# Mutating a minibinder against an Aha1-like domain protein

The target is Activator of Hsp90 ATPase homologue 1/2-like C-terminal domain-containing protein.

Target sequence: MTDNELDDQPIEEETTELRITRTVDTPREHLWEAWTDPEQVAKWWGPNGFTTTVHEMNVRLGSVWRFVMHGPDGADYRNEFVSDEIVEPERLIYTHPPNEENGFLRFQVTVAFDEGDGGRNDLTFRMDFDSAAERETLEEFGGVEAADQTLDRLGGFLTNGGAGGGE

Starting binder: MSLIEEIKKLIEEFIKEIKESSNKDSINLIIAKFKKSIKKILSLANLSDKDFKQLKKILKGYAKIPELKYVFGIIYLYIKKARKQ

Here is the predicted structure of the unmutated complex.
Amino acid sequence: MTDNELDDQPIEEETTELRITRTVDTPREHLWEAWTDPEQVAKWWGPNGFTTTVHEMNVRLGSVWRFVMHGPDGADYRNEFVSDEIVEPERLIYTHPPNEENGFLRFQVTVAFDEGDGGRNDLTFRMDFDSAAERETLEEFGGVEAADQTLDRLGGFLTNGGAGGGE
Amino acid sequence: MSLIEEIKKLIEEFIKEIKESSNKDSINLIIAKFKKSIKKILSLANLSDKDFKQLKKILKGYAKIPELKYVFGIIYLYIKKARKQ
Repeated sequence: MTDNELDDQPIEEETTELRITRTVDTPREHLWEAWTDPEQVAKWWGPNGFTTTVHEMNVRLGSVWRFVMHGPDGADYRNEFVSDEIVEPERLIYTHPPNEENGFLRFQVTVAFDEGDGGRNDLTFRMDFDSAAERETLEEFGGVEAADQTLDRLGGFLTNGGAGGGE
Repeated sequence: MSLIEEIKKLIEEFIKEIKESSNKDSINLIIAKFKKSIKKILSLANLSDKDFKQLKKILKGYAKIPELKYVFGIIYLYIKKARKQ
């Protein structure tokens, strides 16, 4: 009998996704605005030590979301997403195309905002990869940590009503 | 010169250039040159499992330095993509 306590654990080692969830005390419409207003995105987007300049951000099917992340190393990291699905104020789906200059693989991002009890909302950030090996590649160099930090910064931005992102 | 030695030499040159840099435009150019040089070497060679393990250890060491973390993260992704196995 080898299946007692071991079989109770979730089986997610071989999935092609990375998922992070947060519960926030922010109305869903404010979460939507934080993710779709370029002036707000520029204030919170990025892991610790980064600042972000948004060059193009149209929240329409097939539109391009183009921005530059300014790293703590002094370097600029150009990024693009292509919008796949937009269901205001509930869900955004974007594709990050391959970027050989930065070594990034193709992956799809789903951001979902689900209403919970008492004005609390659940934020789901999910990245979908073409294979588990590609997911593991991003994990090996801190992709989960980078996403966690980015969502922590969003939380701080929302808590301060935008003042945390100000000069 | 072996693949590992060539990459180590590029890293040493990169670190020196970054330390001597005085502005953001120079830093961006130095990093772009470094990334291009690494990609060129990798496109001309097949990376063995032994070389990959050695390079991974070297790059993770440099990635512990906060201001170098993201550049070396990118170099690691190039090396992983170039891996033969």

All structures and binding effects here are computed rather than measured, so experiments might show something different.

## Helix 2 and the target's 70s segment

Our model suggests that K24→S, in the binder's second helix, enhances recognition of the target. The lysine hydrogen-bonds to target H70 and forms a salt bridge with target D76. Serine gives up both for a hydrogen bond to the backbone of target G74.

Perhaps the short side chain costs less to immobilize, or lets the binder settle differently: binder L59, K60 and Y70 now meet target F141, E140 and A146, respectively, while binder Y78 eases off target G103. This mutant becomes the incumbent, the design on which further mutations are made.

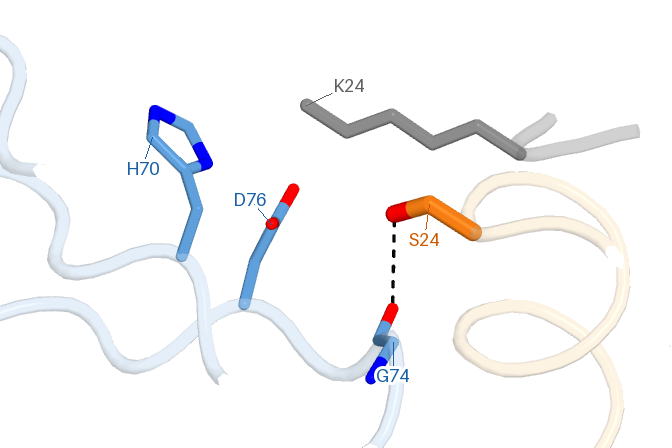
K24→S beside target H70, G74 and D76, with the old side chain in gray, the new one in orange and target residues in blue. These views use one predicted model apiece and draw its polar contacts as dashes; some don't hold up in repeat predictions, and the text doesn't count them.

## Along helix 4

The binder with E67→P, early in helix 4, is predicted to be a far weaker hit than the incumbent. The glutamate only grazes target D73, and the mutant cannot be placed on the target with any confidence. Proline restricts the backbone and could disturb the start of the helix, but so faint a contact does not explain so large a loss. E67 stays.

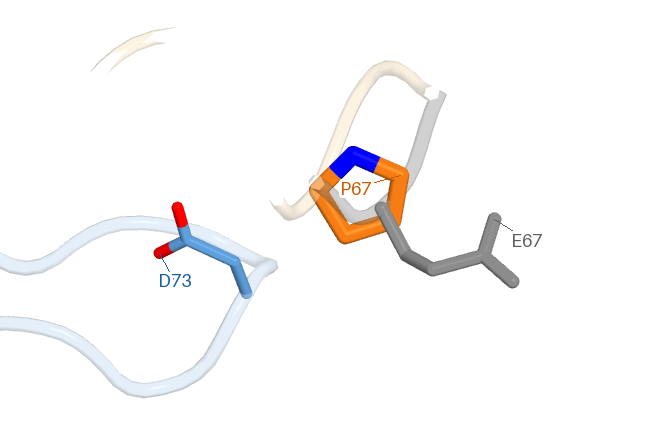
E67→P, laid onto the earlier design's pose, near target D73.

It seems from the prediction that the variant combining K35→F in helix 2, L59→A in helix 3, and L77→R and Y78→W in helix 4 binds far less strongly than the incumbent. Beforehand, binder L77 lies against target G103, L105 and T137, and binder L59 against target F141. Binder Y78 skims target G103, while K35 has no steady partner.

The mutant has no reliable docking position. Forcing a charge into the snug site of L77 and shortening L59 are both plausible causes, though the four mutations cannot be separated. None is kept.

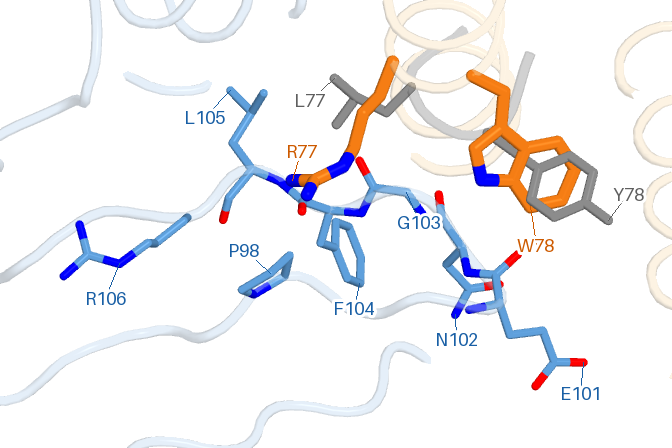
L77→R and Y78→W, laid onto the earlier design's pose, beside target P98 and E101 through R106.

On this prediction, K80→L, farther along helix 4, would make binding much stronger. The lysine hardly reaches target T137, whereas leucine rests against target A133 in the same target helix. An alanine offers a small nonpolar surface, which probably suits leucine better than a flexible, charged side chain.

Elsewhere, binder K39, E67 and K69 gain contacts with target E100, D73 and G142, respectively, while binder V71 and I74 let go of target Y77. L80 joins S24 in the incumbent.

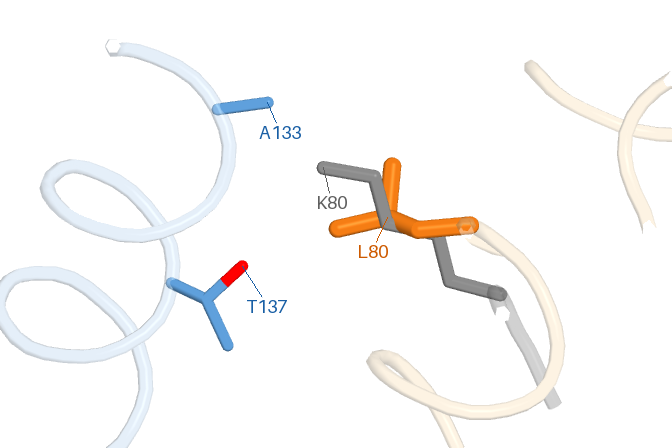
K80→L near target A133 and T137, with the old binder laid onto the new pose.

The binder with E67→P, now made alongside L80, should bind about as avidly as the incumbent, according to the model. The glutamate touches target D73; proline touches both target P72 and D73, and binder V71 comes against target Y77.

The same mutation was very costly before, and the two backgrounds differ only at position 80. My inference is that a better anchored helix 4 can tolerate a proline near its other end. With no clear gain, the incumbent keeps E67.

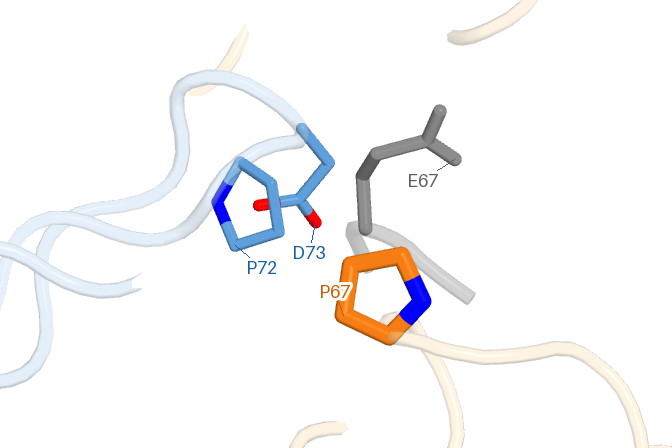
E67→P beside target P72 and D73.

## Around target F141 and Y77

Modeling suggests that, with K60→L in helix 3 and F72→A in helix 4, the binder loses much of its affinity. Leucine still lies against target E140 and F141 but cannot make the lysine's salt bridge to E140. Alanine at 72 scarcely reaches the target F141 ring that phenylalanine leaned on. More distant contacts go too, including the hydrogen bond from binder S24 to target G74.

Removing a large aromatic side chain could leave a cavity and loosen the helical bundle, but this mutant alone cannot assign the blame. Both mutations are dropped.

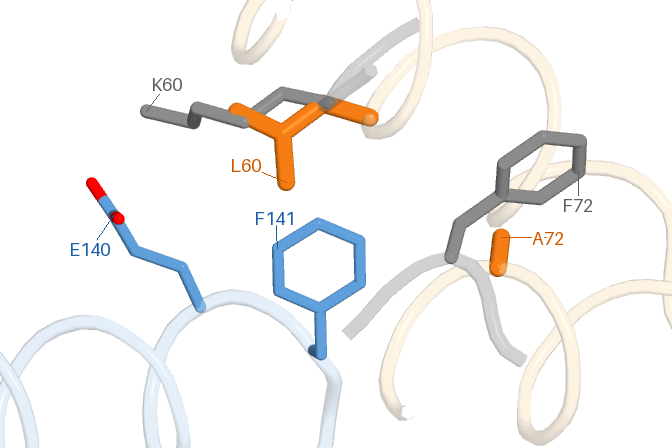
K60→L and F72→A beside target E140 and F141.

Our model suggests that I31→R in helix 2, together with K60→L, improves recognition of the target. Isoleucine only brushes target A75, while the longer arginine lies along target A75 and Y77 and hydrogen-bonds to the tyrosine. Binder L60 again keeps the contacts with target E140 and F141 without the salt bridge.

Both mutations enter the incumbent, and neither can take sole credit. The bridge from position 60 is evidently dispensable here, which makes F72→A the likelier culprit in the previous mutant.

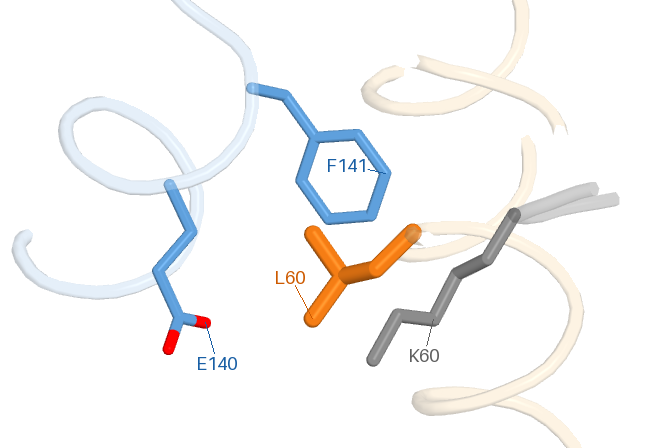
K60→L beside target E140 and F141.

The binder with F14→Y in helix 1 and P66→E, G73→L and Y76→M in helix 4 is predicted to be a stronger hit than the incumbent. The most visible change is at 73, where glycine hardly meets target T137 and F141 and leucine fills the space against target T137, L138 and F141. Methionine at 76 preserves the tyrosine's contacts with target T137 and F141. Binder Y14 just grazes target D73, and position 66 has no steady contact before or after.

Binder R31 and K35 also gain salt bridges to target E101, and binder K56 reaches target E140, while a few other contacts lapse. Leucine both covers nonpolar surface and favors a helix more than glycine does, so it is an attractive explanation, though not an isolated one. All four mutations are carried forward.

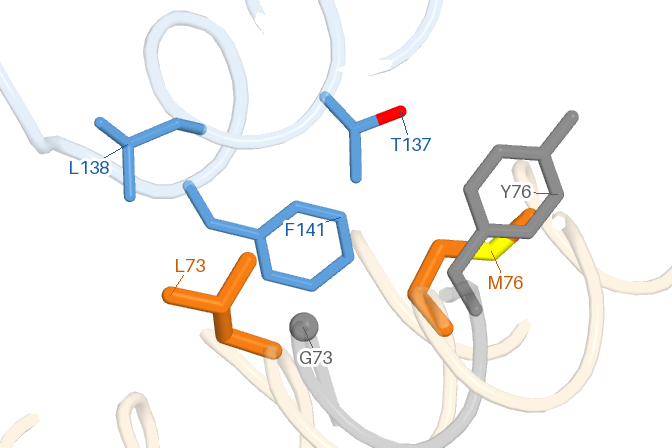
G73→L and Y76→M beside target T137, L138 and F141.

It seems that the variant with R31→F, A63→L in helix 3, F72→V and L73→T binds less strongly than the incumbent in the model. Phenylalanine at 31 stays against target A75 and Y77 but loses the arginine's hydrogen bond to the target D76 backbone and its salt bridge with target E101. Binder L63 touches target F141 as alanine did, and V72 sits closer to it than F72 now does.

Threonine at 73 retains only target F141, giving up T137 and L138. Being short and β-branched, it may suit both the site and the helix poorly, although the other mutations could contribute. The incumbent stands.

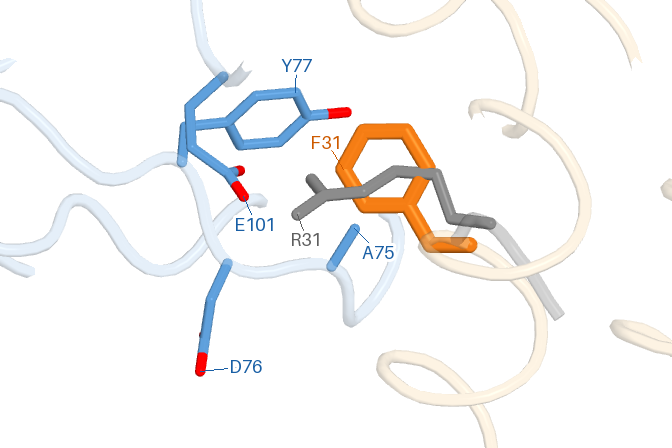
R31→F beside target A75, D76, Y77 and E101.

## The target's 100s loop and neighboring strand

On this prediction, I27→R in helix 2 with L77→D in helix 4 would make binding much weaker. Isoleucine covers target G74 and A75, but arginine keeps only G74. Aspartate at 77 remains against target G103 and L105 and gains a hydrogen bond to the target F104 backbone, yet loses target T137. Binder S24, R31 and K39 lose interactions as well.

A hydrogen bond probably cannot repay the cost of stripping water from a carboxylate in a leucine's site. Both mutants with a charge at 77 fare badly, though each carries other changes. Neither mutation is retained.

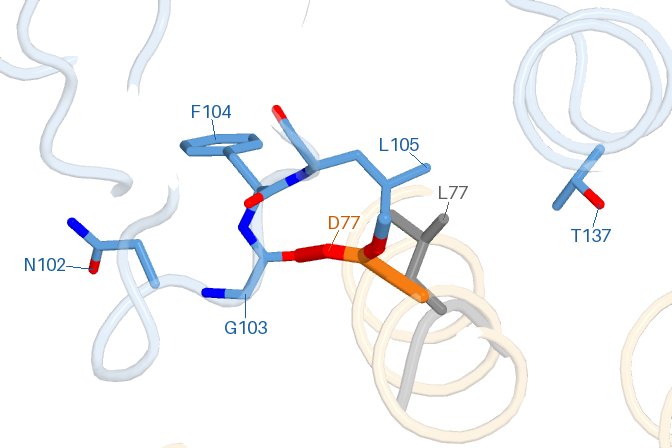
L77→D among target N102, G103, F104, L105 and T137.

The binder with R31→K and Y78→L is expected to bind about as avidly as the incumbent. Lysine preserves the contacts with target A75, Y77 and the D76 backbone, but not the salt bridge to target E101. Leucine at 78 covers target G103 and F104 as tyrosine does, without the hydrogen bond to the target E100 backbone. Covering these surfaces appears to matter more than those polar links. The incumbent is unchanged.

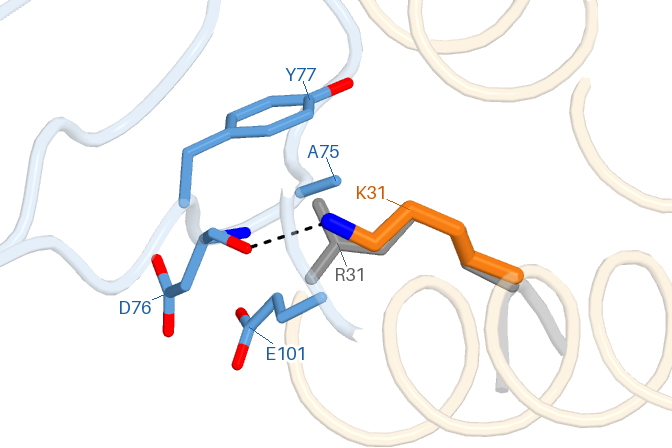
R31→K beside target A75, D76, Y77 and E101.

Modeling suggests that, with R31→Q alone, the binder roughly retains its affinity. Glutamine touches and hydrogen-bonds to target Y77, giving up the arginine's contacts with target A75, D76 and E101. A positive charge at 31 therefore looks unnecessary, perhaps because binder K35 also pairs with target E101. R31 stays.

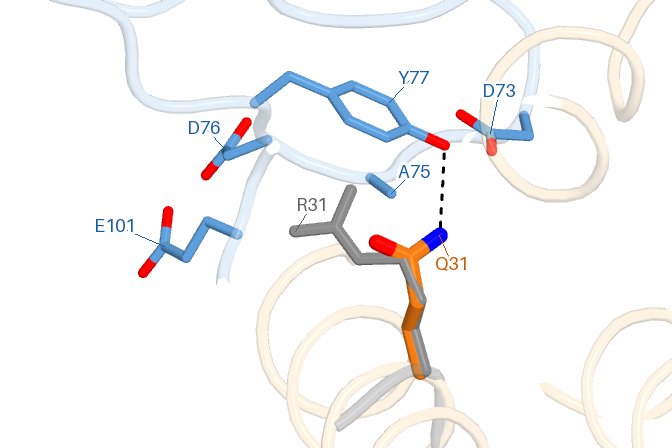
R31→Q beside target D73, A75, D76, Y77 and E101.

## Facing the target's helix and strand

Our model suggests that L73→F with L80→K, both in helix 4, hinders recognition of the target. Phenylalanine keeps the leucine's contacts with target T137, L138 and F141 and adds target L105. Lysine at 80 trades close contact with target A133 and E134 for a glancing approach to target A133 and T137. Among other shifts, binder S24 loses its hydrogen bond and binder K56 leaves target E140.

Since K80→L alone gave a large predicted gain, its reversal is the natural suspect, and the effect of the larger ring at 73 remains uncertain. Both leucines stay.

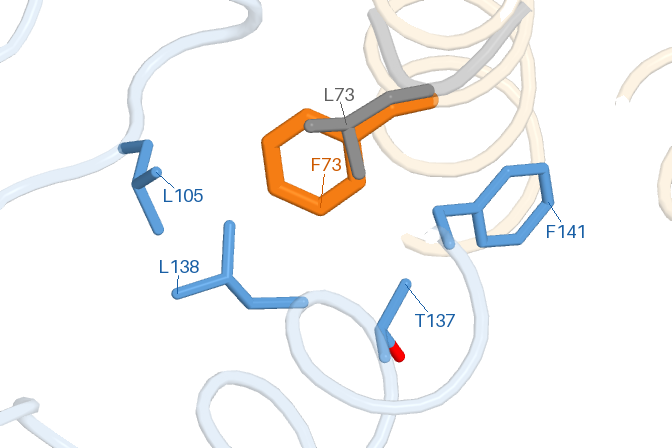
L73→F beside target L105, T137, L138 and F141.

The binder with L73→N alone is predicted to be a far weaker hit than the incumbent. Where leucine nestles against target T137, L138 and F141, the asparagine mutant yields no trustworthy arrangement of the complex. The two side chains are similar in size, so I suspect that the polar amide is poorly accommodated on this greasy patch; asparagine is also a weaker helix former. L73 is kept.

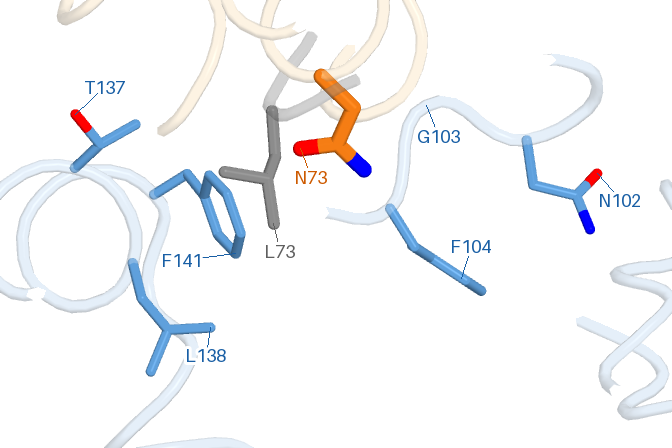
L73→N, laid onto the earlier design's pose, near target N102 through F104, T137, L138 and F141.

It seems from the prediction that the R31→F variant binds about as strongly as the incumbent. The ring covers target A75 and Y77 without the arginine's polar links to target D76 and E101. Arginine, lysine, glutamine and phenylalanine all reach target Y77, which may be what this position chiefly contributes. The loss in the earlier mutant containing R31→F thus more likely arose among positions 63, 72 and 73. The incumbent keeps R31.

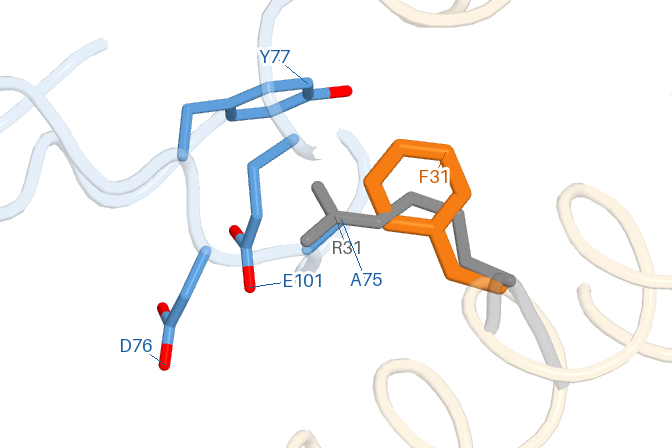
R31→F near target A75, D76, Y77 and E101.

## The whole interface

The best design carries F14→Y, K24→S, I31→R, K60→L, P66→E, G73→L, Y76→M and K80→L. It is predicted to bind far better than the starting binder, and its interface is modeled with confidence.

Final binder: MSLIEEIKKLIEEYIKEIKESSNSDSINLIRAKFKKSIKKILSLANLSDKDFKQLKKILLGYAKIEELKYVFLIIMLYILKARKQ

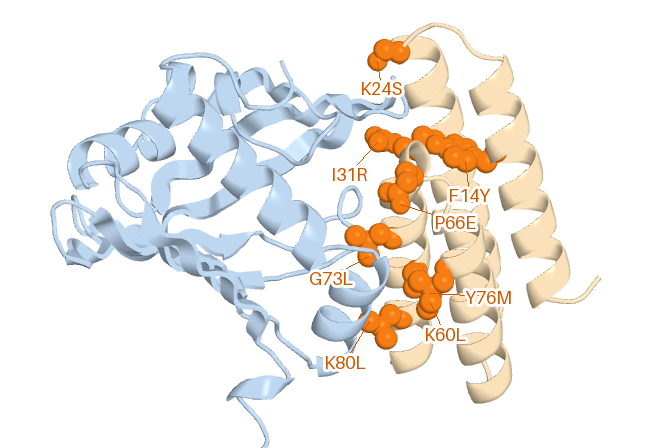
The whole final complex, with the target in pale blue, the binder in pale orange and side chains that differ from the start as orange spheres.

The predictions chiefly favor a nonpolar face against the target helix that runs through A133 to F141. Leucines at binder positions 73 and 80 have the clearest support, each from a single mutation. Binder L59, L60, A63 and M76 surround target F141, while L77 and Y78 cover the target loop around G103.

On helix 2, the predictions favor serine over lysine at 24 and accept varied side chains at 31 that reach target Y77. Binder K35, K39 and K56 pair with target glutamates, although the salt bridges from 24, 31 and 60 appear expendable.

The model disfavors asparagine at 73 and lysine at 80. With less certainty, because the mutations came in groups, it also argues against threonine at 73, a charge at 77 and alanine at 72. Proline at 67 offers no predicted gain and is tolerated only in the background carrying L80.